Case study: an antibody Fv against the toxin RelE

The target is RelE, an addiction module toxin from Gammaproteobacteria.

Target sequence: MKKMITIIEFAGFLSQVGNSISPDERDEFITYIANNPEVGDIIPGTGGVRKVRWGSKDKGKSGGVRVIYYFYNESAPIFLLTVYGKGEKENLSPEQKKQISALAQVLKAECKLNRSQHYD

The binder is an antibody Fv; HC is its heavy chain (VH), LC its light chain (VL), and residues are numbered sequentially along each chain.

Starting design: VH: QVQLVQSGSELKKPGASVRISCKASGYTFTNYVVNWVRQAPGQGLEWMGWINPGNGKPTYAQAFTGRFVFSLDTSVNTAYLQINSLEAGDTAVYYCARSRRYRYFLFDYWGQGTLVTVSS VL: QSALTQPPSASGSPGQSVTISCTGTSSYWGLILVVSWYQQHPGSAPKLIIYENVKRLSGVPDRFSGSKSGNTASLTVSGLQAEDEADYYCSSTTISNRLVFGGGTKLTVL

Predicted complex (target, then binder):
Amino acid sequence: MKKMITIIEFAGFLSQVGNSISPDERDEFITYIANNPEVGDIIPGTGGVRKVRWGSKDKGKSGGVRVIYYFYNESAPIFLLTVYGKGEKENLSPEQKKQISALAQVLKAECKLNRSQHYD
Amino acid sequence: QVQLVQSGSELKKPGASVRISCKASGYTFTNYVVNWVRQAPGQGLEWMGWINPGNGKPTYAQAFTGRFVFSLDTSVNTAYLQINSLEAGDTAVYYCARSRRYRYFLFDYWGQGTLVTVSS
Amino acid sequence: QSALTQPPSASGSPGQSVTISCTGTSSYWGLILVVSWYQQHPGSAPKLIIYENVKRLSGVPDRFSGSKSGNTASLTVSGLQAEDEADYYCSSTTISNRLVFGGGTKLTVL
Repeated sequence: MKKMITIIEFAGFLSQVGNSISPDERDEFITYIANNPEVGDIIPGTGGVRKVRWGSKDKGKSGGVRVIYYFYNESAPIFLLTVYGKGEKENLSPEQKKQISALAQVLKAECKLNRSQHYD
Repeated sequence: QVQLVQSGSELKKPGASVRISCKASGYTFTNYVVNWVRQAPGQGLEWMGWINPGNGKPTYAQAFTGRFVFSLDTSVNTAYLQINSLEAGDTAVYYCARSRRYRYFLFDYWGQGTLVTVSS
Repeated sequence: QSALTQPPSASGSPGQSVTISCTGTSSYWGLILVVSWYQQHPGSAPKLIIYENVKRLSGVPDRFSGSKSGNTASLTVSGLQAEDEADYYCSSTTISNRLVFGGGTKLTVL
């Protein structure tokens, strides 16, 4: 039985995603990450934020975009935080890591609170 | 052409039950979540929750955990809202609206609404 | 108690522009706030007009535009016409995976 995981696309993701992949490719990614929530590598120093590569238009997955996301567990949504193209940059700046880490702390606290209250 | 067609208006007494139907056509029913939205006379829109036709699992907004029951019949592409132990405060127009299975915040098609009037 | 605050009313004369705000309640909303806008004429179901803060649904006149600055999203209706008189609702998803609507704004064309 497949568990349904909700995807929440944040403003940082939405403002960048159309520059890099088509609406159909975006829908394919949404389905992919919902079924493979732990596929991305954890970015060190961010408190569990992950990075995953995804294909763009007529290119393979290795030539596309990098999606930055947060996944707590299967009882919580996957949060799509931002995305950037391969040619834009390879890694987040120290300032971006700090912002993403602070956001991850808020998301983690919310995920823990909702699970505890719902089941406890 | 996507359509959501709701059952007709209802006049009920306090303590009765009502069941509102929402029949979908023009799309693959199991690919979209059915949302329910309430609008009391002269008031704003209020999200009640949604039901996933892929597994039949409802999710209710906190204010609607109790007397409100979402269900489905996928053989006729129909969602249902049942309201038990009706109260005068349940007088409202009730809408169904669809959203994509992995994206719950974009209601691109709505039913025409069903007026439920609860009167002694 | 809505997480999204809208003014209850707005007005303008034909041909003018009006902006309707939708403000999130937390400072972190500057990074995460994503709204959709719905138009509702009396007696009709709501209609999606703007999604993802800025994107216009196909068939919606280009005098409707959306924007976002910090924790505030805005709907701007330029070149006001009589048929623009309606109620307008913003909506978003909380980080608790709940959908919320703003309280609605009644737009009057004078």

Nothing here was measured at the bench: the structures, and every effect on binding, are computational predictions.

The first step made the mutation HC V33->L, in CDR-H1, with the starting design as the reference. It scored below the reference and was predicted to be deleterious, so V33 stayed. V33 had only grazed the target's M4, and L33 made no steady contact at all. Elsewhere, LC I95 stopped packing on the target's F10. The longer side chain seems to have gained nothing from its extra size.

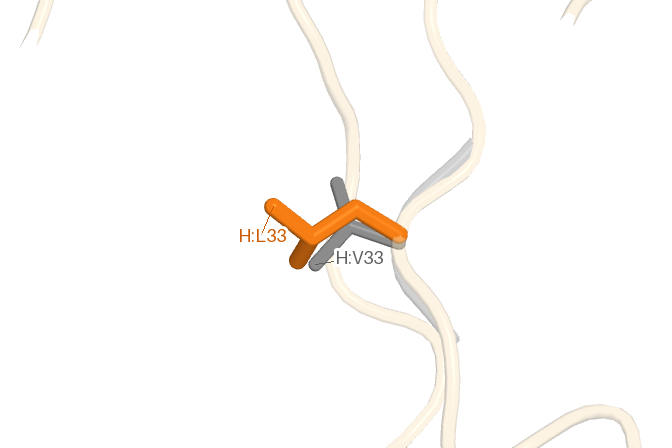
HC V33->L, with the old side chain in gray, the new one in orange and blue reserved for target residues, none of which is close enough to be drawn. Dashes in these pictures mark polar contacts in a single prediction; a bond that most other predictions lack is treated as absent in the text.

The second step, in CDR-L3, was LC T94->I. This mutation was predicted to be deleterious, scoring below the reference, and was not kept. T94 had lightly touched the target's I8; I94 held no steady contact. HC N52 also lost its packing on M4, and LC S96 its hydrogen bond to E110. A greasier side chain probably brings little where it finds no greasy partner.

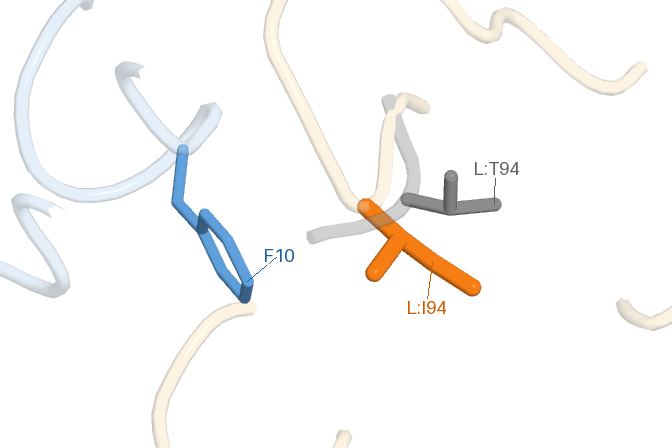
LC T94->I, drawn with the target's F10.

In the third step the mutation was LC V34->P, in CDR-L1. It scored above the reference, was predicted to be beneficial, and was carried forward. The contacts do not explain why. V34 had packed on the target's F10, A11 and L14, whereas P34 only brushed I8 and E9. LC S96 lost its hydrogen bond to E110, and LC N97 its packing on P77.

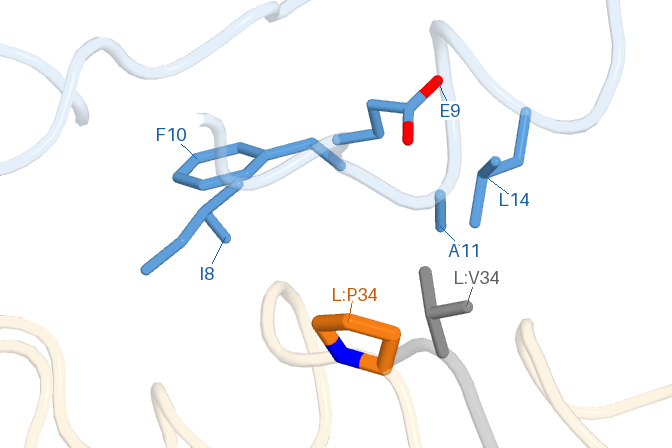
LC V34->P, with the target's I8, E9, F10, A11 and L14.

The fourth step tested LC T93->A, in CDR-L3, against the reference that now held P34. The result fell below the reference; the mutation was predicted to be deleterious and was dropped. T93 had packed on the target's I8, and the shorter A93 made no steady contact. LC N97 regained its packing on P77, but that did not rescue the score. The likely reason is simply that alanine is too small to keep the contact with I8.

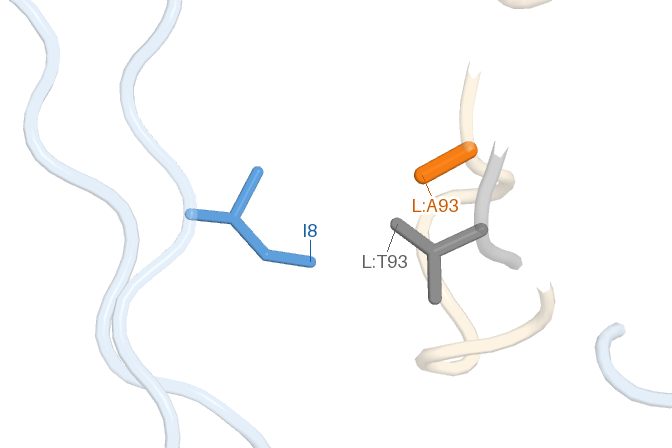
LC T93->A, beside the target's I8.

The fifth step was HC Y102->T, in CDR-H3. It scored far below the reference and was predicted to be strongly deleterious, so Y102 stayed. Y102 had packed its side chain on the target's I30, T31 and A34, while its backbone hydrogen-bonded to T6 and I7. With T102 the model could not place the binder reliably, so no new contacts can be read. Threonine has neither the size nor the aromatic ring of tyrosine, which probably left the helix surface around I30 and A34 poorly covered.

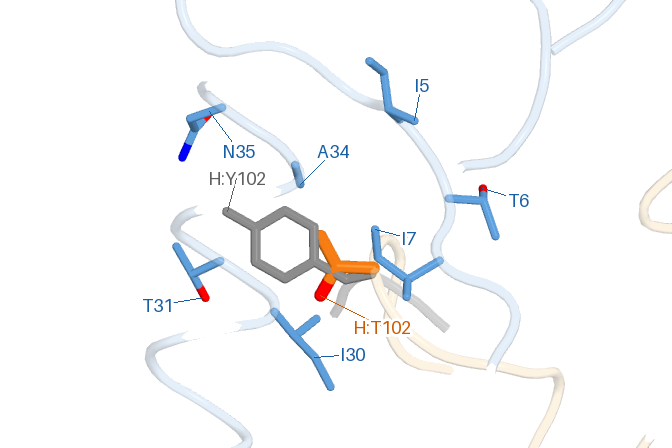
HC Y102->T, with the target's I5, T6, I7, I30, T31, A34 and N35.

The sixth step combined three mutations: HC Y104->Q in CDR-H3, with LC I95->K and LC S96->T in CDR-L3. Together they scored below the reference and were predicted to be deleterious; none was kept. Q104 still packed on the target's M4 and hydrogen-bonded to T6, but lost Y104's packing on T6. K95 formed a salt bridge with E110 and gave up I95's packing on F79 and L107. T96 packed on N114, just as S96 had. Putting a charge beside greasy F79 and L107 may have cost more than the salt bridge returned, but the step cannot say which mutation did the harm.

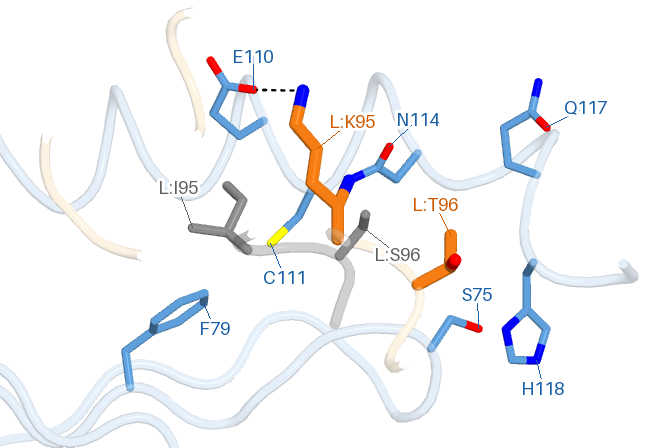
LC I95->K and LC S96->T, among target residues including F79, E110, N114 and H118.

The seventh step also joined three mutations: HC Y104->P in CDR-H3, with LC Y28->L and LC I32->K in CDR-L1. The set scored above the reference, was predicted to be beneficial, and was carried forward whole. P104 kept the packing on the target's T6 but lost that on M4 and the backbone hydrogen bond to T6. L28 lost Y28's contact with V106. I32 had packed on F10; at K32 the backbone hydrogen-bonded with that of A11, a contact that does not depend on lysine's charge. HC F105 newly packed on I8. Credit belongs to the set, since nothing here separates its members.

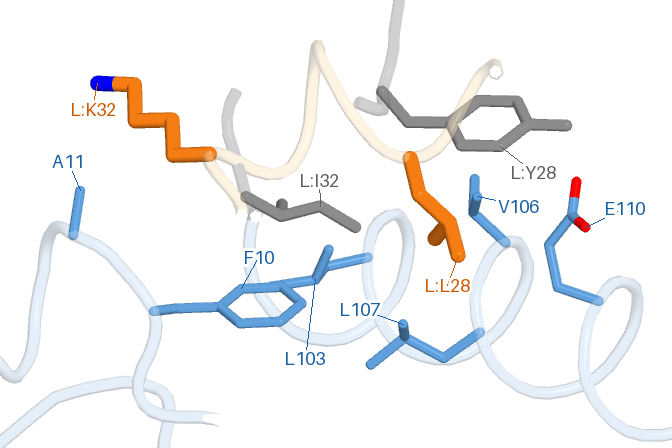
LC I32->K and LC Y28->L, with target residues including F10, A11, L103 and V106.

The eighth step was LC S27->G, in CDR-L1. It scored about level with the reference and was predicted to be neutral, so the reference was left unchanged. Neither S27 nor G27 held a steady contact with the target, which fits the small effect. HC W50 did lose its packing on the target's M4, without visible cost.

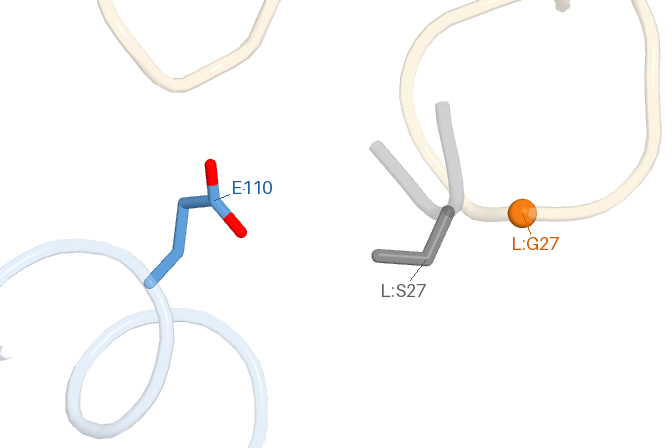
LC S27->G, with the target's E110.

The ninth step brought LC N97->G, in CDR-L3. Predicted to be beneficial, it scored above the reference and was carried forward. N97 had hydrogen-bonded to the target's T6 and packed on it; G97 only skimmed I8 and P77. Meanwhile HC W50 came to pack on T6 and HC R103 on E9, though LC L33 lost its packing on I8. Removing a side chain may have made room for the tryptophan at T6.

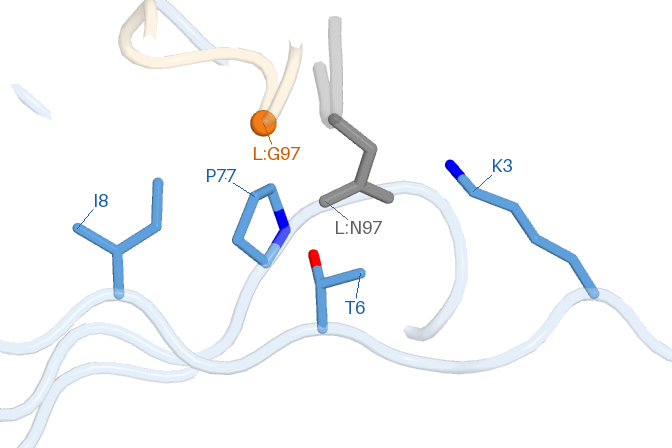
LC N97->G, with the target's K3, T6, I8 and P77.

The tenth step was HC R103->K, in CDR-H3. It was predicted to be neutral, matching the reference closely, and was not adopted. R103 had packed on the target's E9 and I30 and formed salt bridges with E9 and D27, despite the like charge of R26 nearby. K103 kept all of this except the bridge to D27. Keeping the positive charge beside E9 was probably what mattered most.

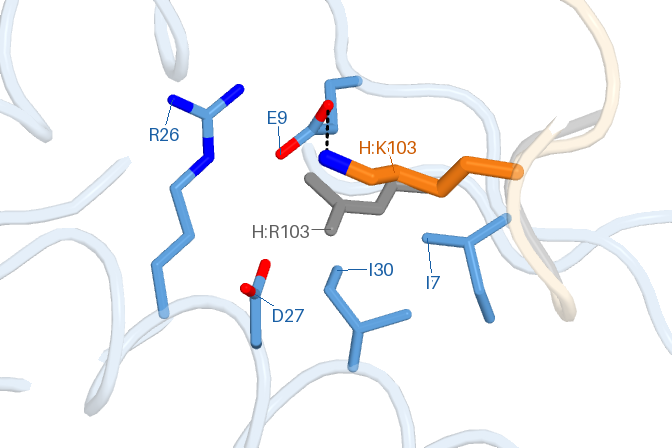
HC R103->K, with the target's I7, E9, R26, D27 and I30.

The eleventh step took LC S96->T, in CDR-L3, on its own. Its score was about equal to the reference; the mutation was predicted to be neutral and was not kept. S96 and T96 both packed on the target's N114. The two side chains are small and polar, which probably explains why the exchange mattered so little.

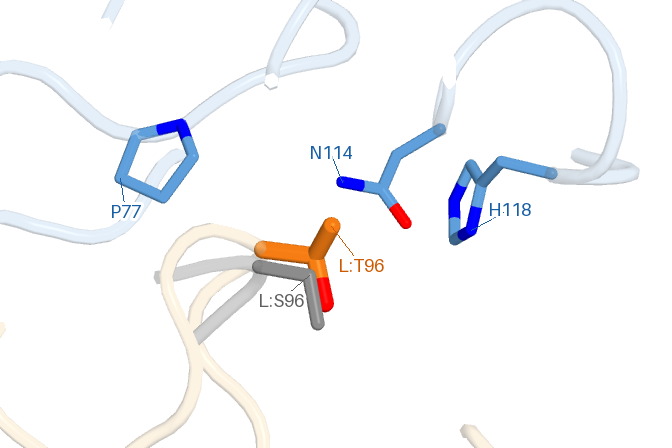
LC S96->T, with the target's P77, N114 and H118.

The twelfth step was LC R98->Y, in CDR-L3. Again the score was about that of the reference, the prediction neutral, and the reference unchanged. R98 had barely reached the target's H118, while Y98 packed on Y119. HC K57 also gained packing on K2, HC F105 on T6, and LC S96 a hydrogen bond to N114. Why these additions brought no gain, the contacts do not show.

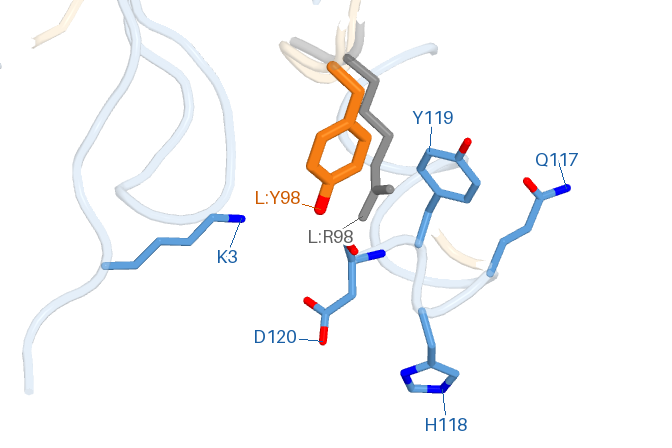
LC R98->Y, with the target's K3, Q117, H118, Y119 and D120.

The thirteenth step returned to CDR-H3 with HC R103->M. It scored below the reference, was predicted to be deleterious, and was rejected. M103 still packed on the target's E9 and I30, but both salt bridges, to E9 and D27, were gone. HC N55 lost its hydrogen bond to the backbone of K2, and HC Y102 its packing on M4. Methionine fills space but carries no charge, a likely handicap beside two acids.

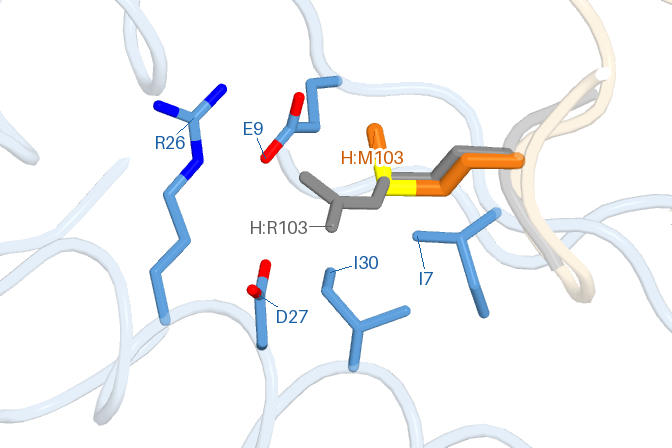
HC R103->M, with the target's I7, E9, R26, D27 and I30.

The fourteenth step joined HC R101->Y in CDR-H3, LC E52->R in CDR-L2 and LC R98->F in CDR-L3. The combination scored far below the reference and was predicted to be strongly deleterious; all three were dropped. Y101 packed on the target's M4, which R101 had hardly touched, and F98 packed on H118. E52 had formed a salt bridge with R26; R52 bridged E9 instead and set like charges together at R26. HC W50, N55 and Y102 lost contacts with T6, K2 and M4. The charge reversal at R26 is a plausible cause, but it was not tested alone.

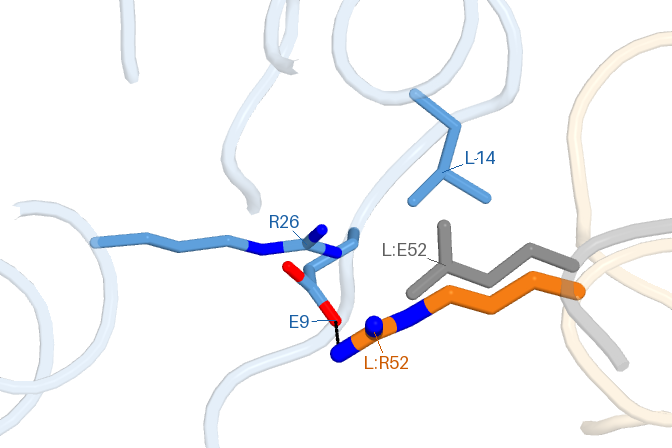
LC E52->R, with the target's E9, L14 and R26.

The fifteenth step combined HC V33->E in CDR-H1 with LC W29->F and LC L33->F in CDR-L1. It scored below the reference and was predicted to be deleterious, so the reference stood. V33 had packed on the target's M4, which E33 barely reached. F29 kept W29's packing on L103 and V106, and F33 added I8 and F79 to L33's contact with F10. HC R103 lost its packing on E9. A charged side chain suits greasy M4 poorly, which may have outweighed the gains, though the three mutations were not separated.

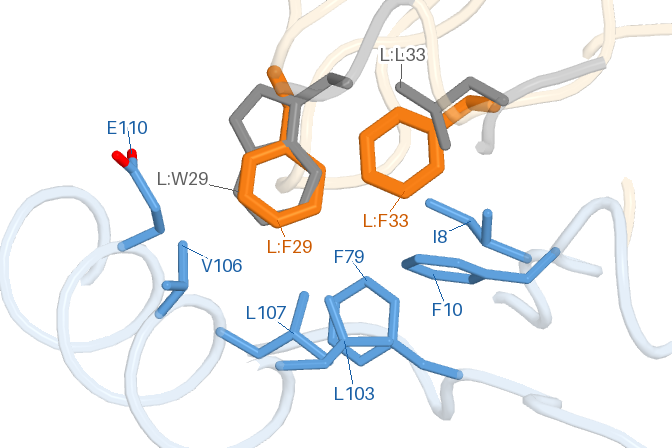
LC W29->F and LC L33->F, with target residues including I8, F10, F79, L103 and V106.

The best design overall was therefore the reference set at the ninth step, carrying HC Y104->P and LC Y28->L, I32->K, V34->P and N97->G. It scored far above the starting design, and its interface was modelled with confidence.

Best design: VH: QVQLVQSGSELKKPGASVRISCKASGYTFTNYVVNWVRQAPGQGLEWMGWINPGNGKPTYAQAFTGRFVFSLDTSVNTAYLQINSLEAGDTAVYYCARSRRYRPFLFDYWGQGTLVTVSS VL: QSALTQPPSASGSPGQSVTISCTGTSSLWGLKLPVSWYQQHPGSAPKLIIYENVKRLSGVPDRFSGSKSGNTASLTVSGLQAEDEADYYCSSTTISGRLVFGGGTKLTVL

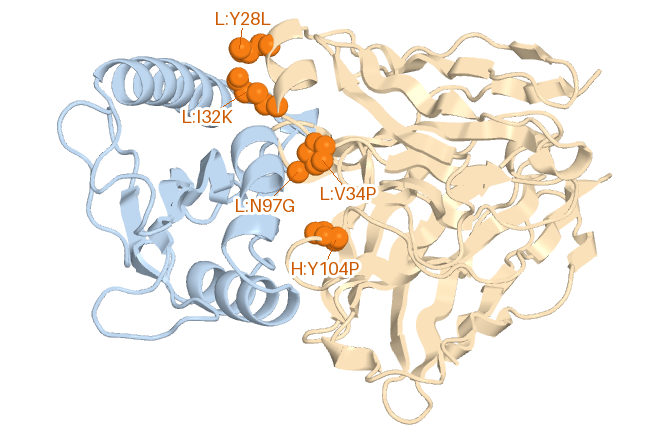
The whole complex, with the target in pale blue, the binder in pale orange and the side chains that differ from the starting design as orange spheres.

What the predictions favor against this target is a heavy chain anchored by CDR-H3. Position 102 wants a large aromatic side chain against I30, T31 and A34; threonine there was the worst single mutation. Position 103 wants a positive charge near E9 and D27: lysine served about as well as arginine, methionine did not. HC R100, in a salt bridge with D27, was never varied. At HC 33, valine against M4 was favored over leucine, and over glutamate in a combined step.

On the light chain, T93 is worth keeping for its contact with I8, and position 97 favored glycine over asparagine. Proline at 34 was favored over valine, for reasons the contacts leave open. A greasy side chain at 95, facing F79 and L107, and a negative charge at 52, facing R26, both look sensible, but their replacements were tried only in company. The gain from P104, L28 and K32 likewise belongs to the three together. Positions 27, 96 and 98 tolerated the single changes tried and offer little leverage.

The things to avoid are shrinking Y102 or T93, removing the charge at HC 103, and, more tentatively, placing a positive charge against R26 or a charged side chain against M4. A new contact is no guarantee of a better score: several mutations gained one and were still predicted to be neutral or deleterious.